Fitting an antibody Fv to an acidic face of a bacterial phosphatase

The surface this antibody Fv covered was an acidic loop and the helix following it, where proline, leucine and isoleucine formed a hydrophobic patch among glutamates. The target was a bacterial low molecular weight phosphotyrosine protein phosphatase.

Target sequence: MNILFICSRNQWRSPTAEQIWRNHATWSVSSAGTSRNAKRRVTAEHIRWADIIFVMEQKHKSRLIADFTRLLDYKPIHVLEIPDEYQYMDPELILILKESVPDIVTLTI

Starting Fv: VH: EVQLVQSGAEVKKPGSSVKVSCKASGYTFTEFFMHWVRQAPGQGLEWIGEIYPEIGYTKYNQKFKDRATLTVDKSTSTAYMELSSLRSEDTAVYYCARLLTRLPLSGFAVWGQGTLVTVSS VL: DIQMTQSPSSVSASVGDRVTITCKASQSVSKYRAWYQQKPGKSPKLLIYKANKLASGVPSRFSDSGSGTDFTLTISSLQPEDFATYFCQQLYYTPKTFGGGTKVEIK

Folding the sequences together gives this model.
Amino acid sequence: MNILFICSRNQWRSPTAEQIWRNHATWSVSSAGTSRNAKRRVTAEHIRWADIIFVMEQKHKSRLIADFTRLLDYKPIHVLEIPDEYQYMDPELILILKESVPDIVTLTI
Amino acid sequence: EVQLVQSGAEVKKPGSSVKVSCKASGYTFTEFFMHWVRQAPGQGLEWIGEIYPEIGYTKYNQKFKDRATLTVDKSTSTAYMELSSLRSEDTAVYYCARLLTRLPLSGFAVWGQGTLVTVSS
Amino acid sequence: DIQMTQSPSSVSASVGDRVTITCKASQSVSKYRAWYQQKPGKSPKLLIYKANKLASGVPSRFSDSGSGTDFTLTISSLQPEDFATYFCQQLYYTPKTFGGGTKVEIK
Repeated sequence: MNILFICSRNQWRSPTAEQIWRNHATWSVSSAGTSRNAKRRVTAEHIRWADIIFVMEQKHKSRLIADFTRLLDYKPIHVLEIPDEYQYMDPELILILKESVPDIVTLTI
Repeated sequence: EVQLVQSGAEVKKPGSSVKVSCKASGYTFTEFFMHWVRQAPGQGLEWIGEIYPEIGYTKYNQKFKDRATLTVDKSTSTAYMELSSLRSEDTAVYYCARLLTRLPLSGFAVWGQGTLVTVSS
Repeated sequence: DIQMTQSPSSVSASVGDRVTITCKASQSVSKYRAWYQQKPGKSPKLLIYKANKLASGVPSRFSDSGSGTDFTLTISSLQPEDFATYFCQQLYYTPKTFGGGTKVEIK
């Protein structure tokens, strides 16, 4: 299962999600950002690779759809609604991600 | 069996500090965020901050950031809230509260009995 | 800070009445909201969390409905033990802000 995590700059929220599950037994995880200034900008190759996409906010979903239109027609995109208030590996962010993500992945199988 | 027991009422002069304790029992103290909330007489509830005891991670309401200090003693399963530079408007009942679950944002299910802090000249 | 505007500030009702209490957040708090009941001289008691989940031991006459910006606590059939003050709270943003409270008085 290939899982892609998206925020704006790929600095705090999406890299935290990648770090949490980097050693998962059955998941392959990656992260990217929608901003031109992102540490790792999202590409068409990221989109093709992903089986499931998680975005932090609705605006990230809207930007992906604008930039990758047809690549996303049948690709699950989930909006986690995690505000831009967390730095990398924030303990509260880790716990929110661990509550939200695994249940969604299980339901998507 | 889950309980939060707070220290007794205090009377303080303006400009002094107060340290309220909250002793936890009946659960694994380090696994849950502890929150602090106050209520002025006849008023609503005001969030002060949170602490995650495992690592001492804290987050504060900006209103209290320079005056409030949240700490824990893991060996006694006790949380502390210290408020400095006390003013008369700090007169309130101070509560510790634990989340319903280990997961954040799940609501404050377990409350201490409250500690009245009175600040008067 | 997220402003939590709660209304009404008080309500007088009879046993058996349907009571509604509304809360408006200055921006969406998603599902991360809670409701509390507080009786005089007592600590708050959690009623509802994460939008529409009842806390343990809370009667089913209590419910939440609405959106991340506009939501309502409903007591479907008021009982004598429901005389109290009620608070909404958002937990999504820092600081975790509360509504101003609603005092429910039994006629």

All structures were models, and every effect on binding was predicted from them rather than measured. Numbering is sequential along each chain, not an antibody scheme, and residues without a heavy-chain or light-chain label belong to the target. Each round was built on and compared with the reference, meaning the best design so far.

Round 1 made heavy-chain P104L and L105Y and light-chain Y93N. The proline had rested on target E92 and L95, the leucine on I96 and the tyrosine on P83. With these changes, the Fv was predicted to bind less strongly, and they were dropped. The new leucine met E92 and I96, the asparagine met E85, and the new tyrosine kept I96 while hydrogen bonding to the E81 backbone. However, the pose shifted, light-chain Y92 left E81, and light-chain K50 lost its salt bridge to E99, which may have outweighed the gains.

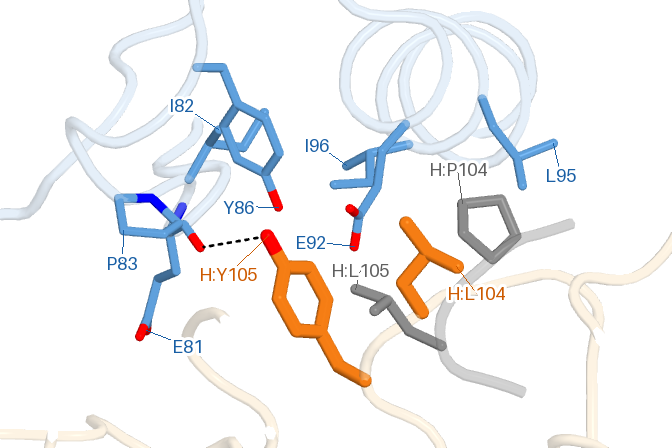
Heavy-chain P104L and L105Y near E81, E92 and I96, with old side chains gray, new ones orange and target residues blue. Throughout, dashed lines are the polar contacts of just the one model drawn; the text counts only contacts that most of the models share.

Round 2 tried heavy-chain L103Y and P104R, where the leucine had touched E99 and the proline E92 and L95. The modelled Fv bound about as before, so the reference stayed. The tyrosine spread over L95, I96 and E99, and the arginine hydrogen bonded to Y86 and paired with E92. Light-chain K96 and K50 lost their salt bridges to target E92 and E99, so the new contacts probably just replaced old ones.

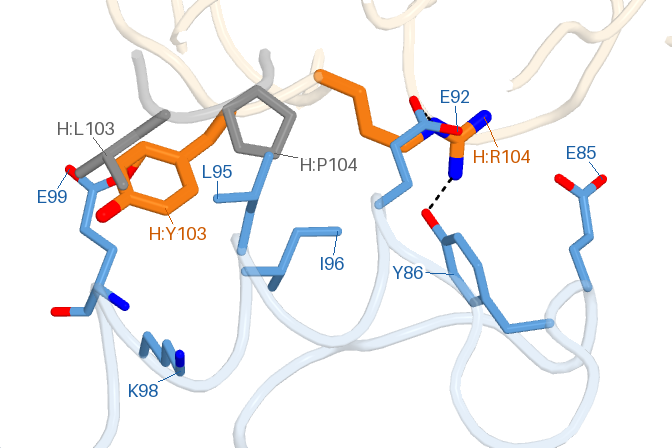
Heavy-chain P104R and L103Y with target Y86, E92, L95 and E99.

Round 3 combined heavy-chain I55E and P104V with light-chain T94R. The isoleucine had covered P91, the proline had touched E92 and L95, and the threonine's backbone had bonded to E85. Predicted affinity was maintained, and nothing was kept. The glutamate only grazed P91, and the valine sat on E92 and I96. The arginine gained a salt bridge to D90 while heavy-chain K59 lost one to E92, apparently another even trade.

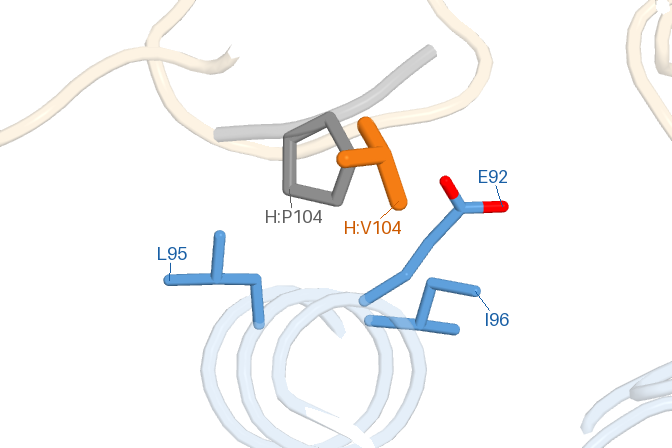
Heavy-chain P104V beside target E92, L95 and I96.

Round 4 brought heavy-chain Y57W and L103R and light-chain Y92F. The tyrosines had hydrogen bonded to D90 and the E81 backbone respectively, and the leucine had touched E99. The verdict was about the same computed binding, leaving the reference alone. Both new rings retained packing without those hydrogen bonds, suggesting that the hydroxyls were dispensable. The arginine lay against E99 without forming a salt bridge.

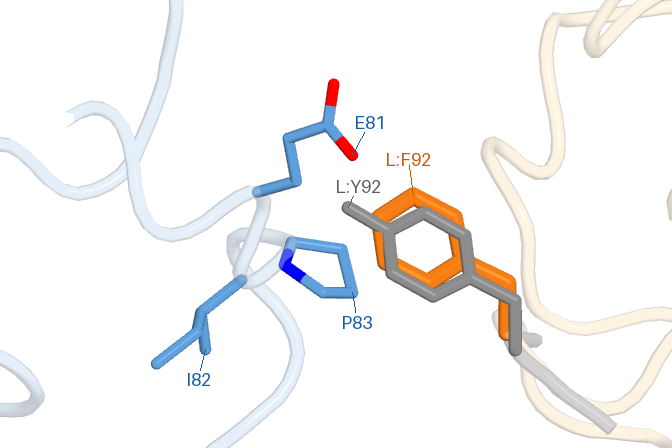
Light-chain Y92F beside target E81, I82 and P83.

Round 5 made heavy-chain P104V and light-chain Y92G and T94K. The proline had contacted the helix, the tyrosine E81 and P83, and the threonine E85. Changed this way, the Fv was expected to bind far less strongly and was discarded. It could not be placed reliably, so no contacts explained the result. The valine had been tolerated in round 3, which cast suspicion on the light-chain pair.

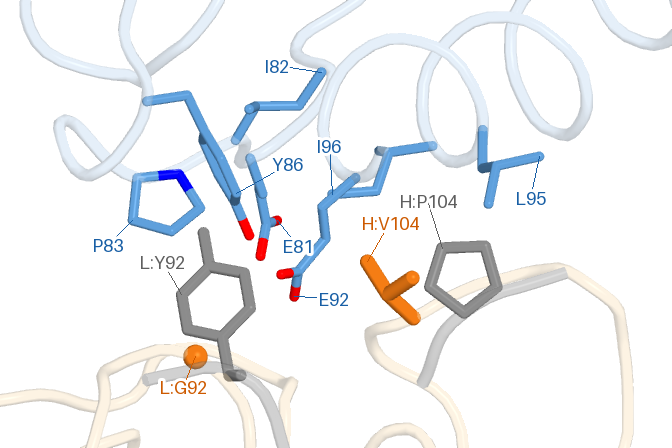
Heavy-chain P104V and light-chain Y92G with target E81, P83, E92 and L95.

Round 6 tried heavy-chain L103I and L105R, whose leucines had leaned on E99 and I96 respectively. The Fv was now predicted to bind far more readily and became the reference. The isoleucine stayed on E99. The arginine kept I96 and hydrogen bonded to the E81 backbone, while light-chain Y92 gave up its own bond there. Arginine plausibly suited the spot because its long stem could pack while its positive tip reached an acidic loop, although the two changes were not separated.

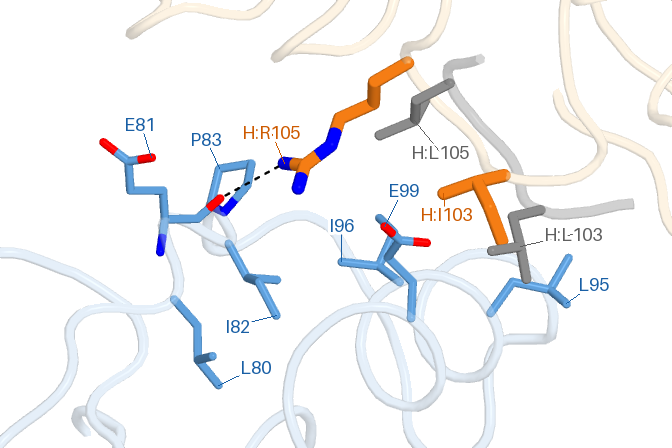
Heavy-chain L105R and L103I with target E81, I96 and E99.

Round 7 combined heavy-chain F33L and Y52K with light-chain K31L. The phenylalanine had lain on E92 and L95 and the tyrosine on L95, while the lysine had skimmed E81. Predicted affinity worsened sharply, so the reference held. Neither leucine found a lasting contact, and the new lysine hardly reached P91 and L95. Taking two aromatic rings off the helix was the likely cost.

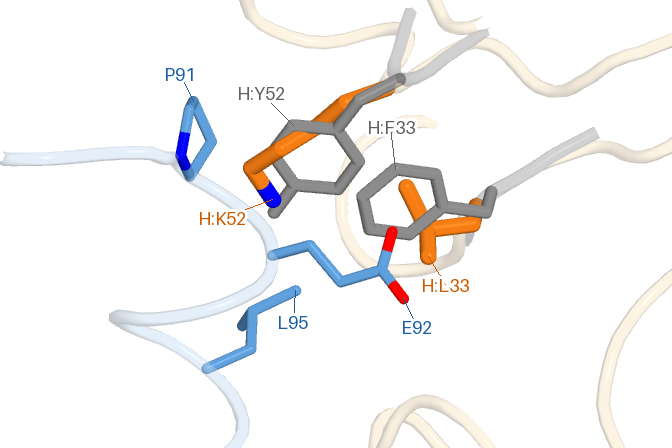
Heavy-chain F33L and Y52K near target P91, E92 and L95.

Round 8 made heavy-chain I103L and R105L and light-chain Y92G. The isoleucine had touched E99, the arginine I96 and the E81 backbone, and the tyrosine E81 and P83. This variant came out far worse in predicted binding and was dropped. The leucines touched E99 and P83, the backbone bond vanished, and glycine scarcely met the loop. Undoing round 6 could have explained this alone, leaving the glycine's share unclear.

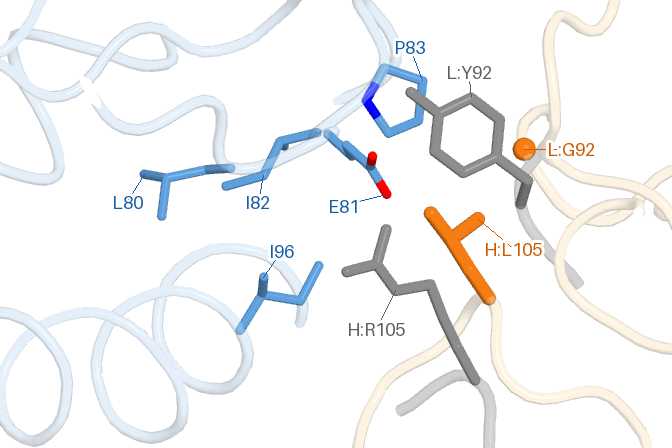
Heavy-chain R105L and light-chain Y92G near target E81, P83 and I96.

Round 9 tried light-chain S30G, Y92F and T94Q. The serine had hydrogen bonded to E81 and the threonine to E85, while the tyrosine had covered E81 and P83. With these changes, the Fv was expected to bind about as strongly, and the reference stayed. Glycine lost E81, phenylalanine preserved the packing, and glutamine kept the backbone bond to E85 while bonding to E92. The gains and losses apparently balanced.

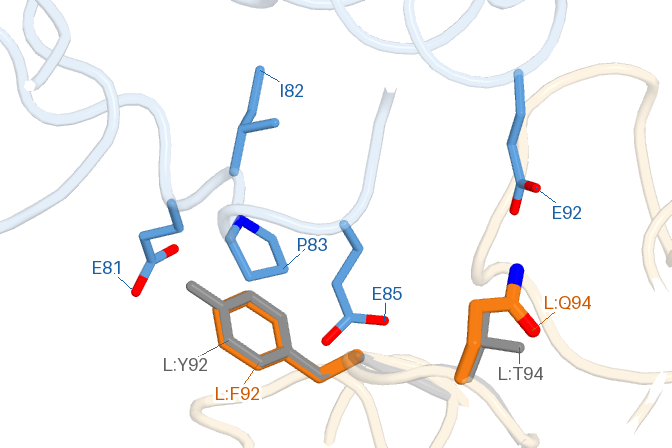
Light-chain Y92F and T94Q with target E81, P83, E85 and E92.

Round 10 brought heavy-chain Y57H and light-chain S30F and Y93R. The first tyrosine had bonded to D90 and covered P91, the serine had bonded to E81, and the second tyrosine had touched P83 and E85. The modelled Fv bound more readily and became the reference. Histidine kept P91, phenylalanine lay against E81, and arginine kept P83. Light-chain Y32 also gained a hydrogen bond to E81, and heavy-chain Y52 reached P91. Extra packing and positive charge near the acidic loop may both have helped.

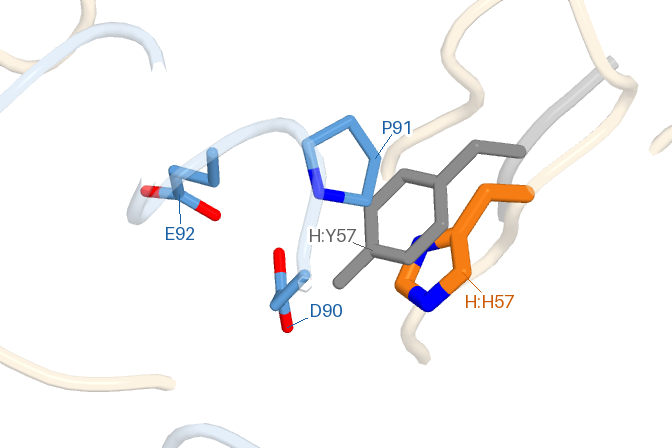
Heavy-chain Y57H beside target D90, P91 and E92.

Round 11 combined heavy-chain K59N and R105F with light-chain Y32H. The lysine had formed salt bridges with D90 and E92, the arginine had bonded to the E81 backbone, and the tyrosine had bonded to E81 too. Computed affinity fell steeply, and none was kept. Phenylalanine retained only the arginine's I96 contact, while asparagine and histidine hardly reached their partners. Losing two positive charges and their polar contacts probably hurt on so acidic a surface.

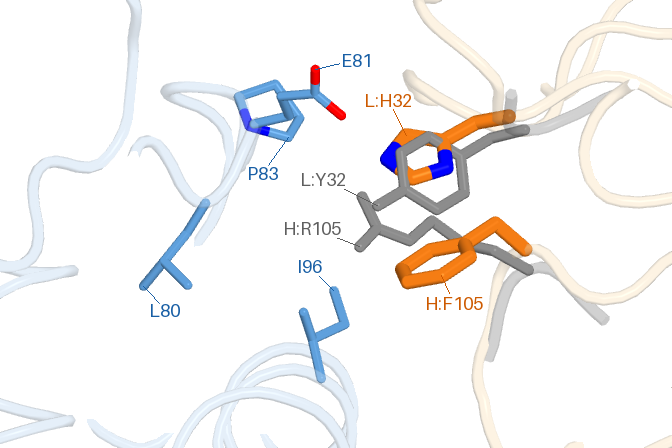
Heavy-chain R105F and light-chain Y32H near target E81, P83 and I96.

Round 12 made heavy-chain Y52V, I103K and P104V. The tyrosine had covered P91 and L95, the isoleucine E99, and the proline E92, L95 and I96. The upshot was worse predicted binding, so the reference held. The first valine lost L95, and the lysine touched E99 without pairing with it. The second valine kept the proline's contacts and added a backbone hydrogen bond to E99. The lost ring or a looser binder loop may have been responsible.

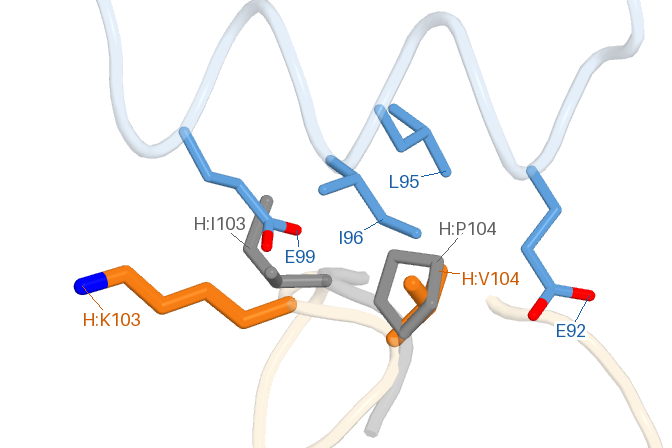
Heavy-chain P104V and I103K with target E92, L95, I96 and E99.

Round 13 tried light-chain Y32R and K50Q. The tyrosine had both packed against and bonded to E81, while the lysine had only brushed E99 in this reference. So changed, the Fv was predicted to bind less strongly and was set aside. Arginine formed a salt bridge with E81, and glutamine had no consistent partner. An exposed ion pair may have been a poor substitute for the ring, though removing the lysine could also have contributed.

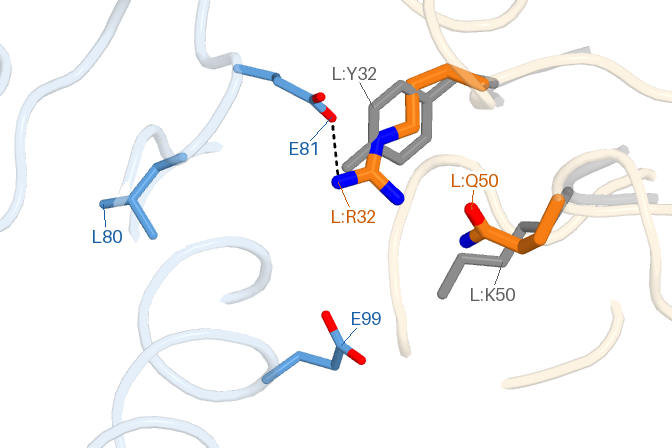
Light-chain Y32R and K50Q near target L80, E81 and E99.

Round 14 brought heavy-chain Y52G and light-chain Y32T and R93G. The first tyrosine had touched P91 and L95, the second E81, and the arginine P83. The modelled Fv bound far less readily and was discarded. Both former tyrosine positions lost contact, the light-chain glycine merely grazed E85, and heavy-chain I55 came off P91. The small replacements likely left gaps over both helix and loop.

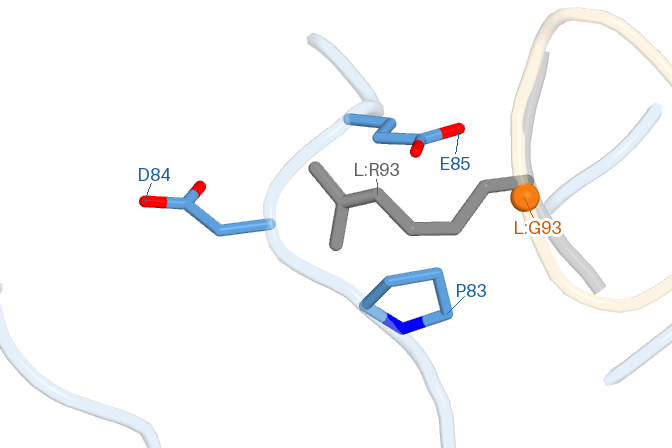
Light-chain R93G beside target P83, D84 and E85.

Round 15 combined heavy-chain E50N and I103Y with light-chain T94S. The glutamate had sat close to the like-charged E92, the isoleucine had touched E99, and the threonine had bonded to E85. Predicted affinity improved, and all three entered the reference. Neutral asparagine lightly touched E92, tyrosine spanned L95 and E99, and serine preserved the bonds to E85. Relief of charge repulsion was a plausible reason, especially as the same tyrosine had brought no net gain in round 2, but no change was isolated.

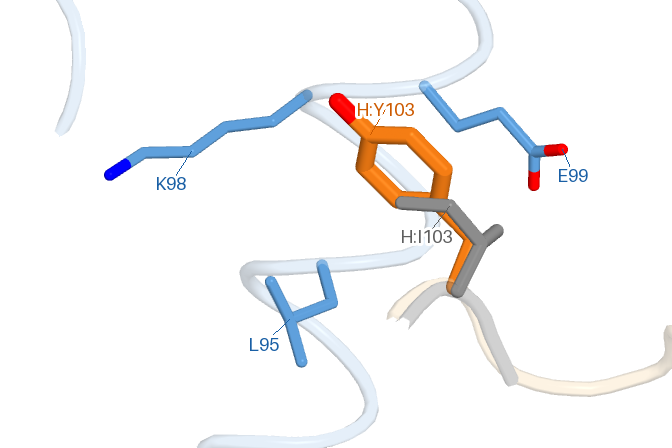
Heavy-chain I103Y beside target L95, K98 and E99.

Round 16 made heavy-chain R105L and light-chain F30S. The arginine had held I96 and the E81 backbone, and the phenylalanine had rested on E81. The prediction for this variant was far worse binding, so the reference stayed. Leucine kept only I96, and serine hydrogen bonded to E81. Light-chain Y32 lost its E81 bond and light-chain K50 its E99 salt bridge. A weakened network around E81 seemed the likeliest cause.

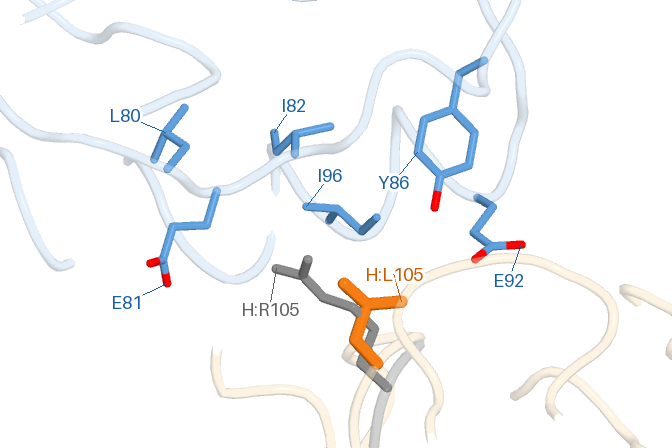
Heavy-chain R105L near target E81, Y86 and I96.

Round 17 tried heavy-chain I55L and R105L with light-chain Y92W. The isoleucine had touched P91, the arginine I96 and the E81 backbone, and the tyrosine E81 and P83. With these changes, the Fv was expected to bind far less strongly, and they were dropped. All three replacements kept their packing partners, but the backbone bond disappeared, again pointing toward the arginine. As in round 16, heavy-chain Y103 slid from L95 to I96, and heavy-chain R102 took over the E99 salt bridge.

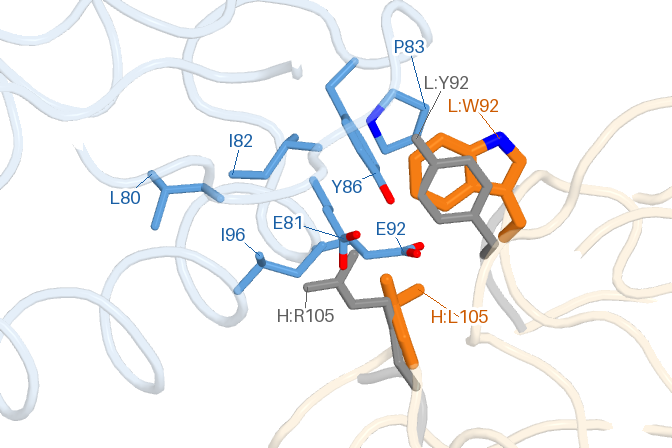
Light-chain Y92W and heavy-chain R105L with target E81, P83 and I96.

Round 18 brought heavy-chain F33K and K59Y. The phenylalanine had covered P91, E92 and L95, and the lysine had paired with D90 and E92. The Fv was now predicted to bind far less readily, and neither change was kept. The new lysine took over both salt bridges and the tyrosine met E85, but the pose shifted. Heavy-chain Y52 left L95, and heavy-chain I55 and H57 left P91. Charge pairing apparently could not replace the packing around the helix.

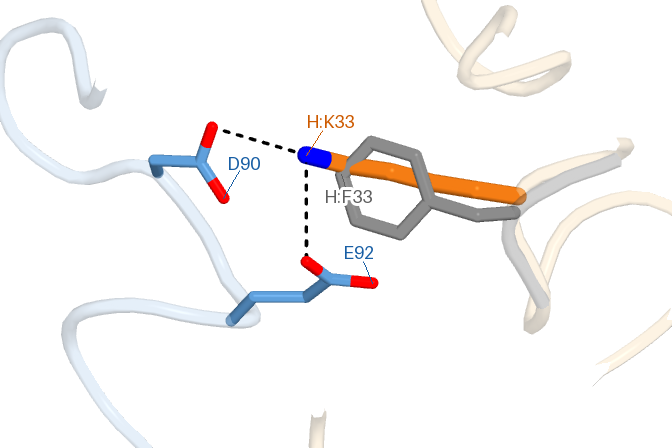
Heavy-chain F33K near target D90 and E92, with the old binder laid onto the new pose.

The best design overall came from round 15 and was predicted to bind far better than the start, with a confidently modelled interface. It carried heavy-chain E50N, Y57H, L103Y and L105R and light-chain S30F, Y93R and T94S.

Final Fv: VH: EVQLVQSGAEVKKPGSSVKVSCKASGYTFTEFFMHWVRQAPGQGLEWIGNIYPEIGHTKYNQKFKDRATLTVDKSTSTAYMELSSLRSEDTAVYYCARLLTRYPRSGFAVWGQGTLVTVSS VL: DIQMTQSPSSVSASVGDRVTITCKASQSVFKYRAWYQQKPGKSPKLLIYKANKLASGVPSRFSDSGSGTDFTLTISSLQPEDFATYFCQQLYRSPKTFGGGTKVEIK

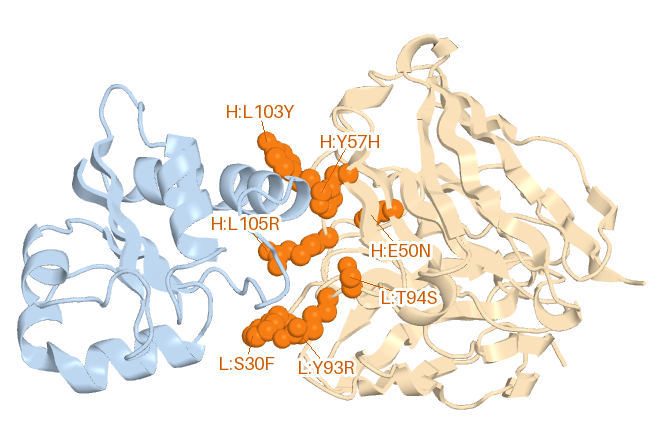
The whole final complex, with the target pale blue, the binder pale orange and side chains that differ from the start as orange spheres.

Because changes always came in groups, preferences at single positions remained inferences. The predictions most consistently favored arginine at heavy-chain 105, lying on I96 and bonding to the E81 backbone. Every variant that removed it fared far worse, and a tyrosine making the same bond came in a losing set, so charge or shape probably mattered too.

On the helix, the predictions favored rings at heavy-chain 33 and 52 over P91 and L95, lysine at heavy-chain 59 for D90 and E92, and a neutral residue at heavy-chain 50. Heavy-chain 103 and 104 were more forgiving. On the loop, they favored aromatics at light-chain 30, 32 and 92 around E81 and P83, with light-chain R93 and S94 engaging E85. The things to avoid were shrinking those rings, leaving an acid beside E92, and trading aromatic packing for a positive charge simply because the target was acidic.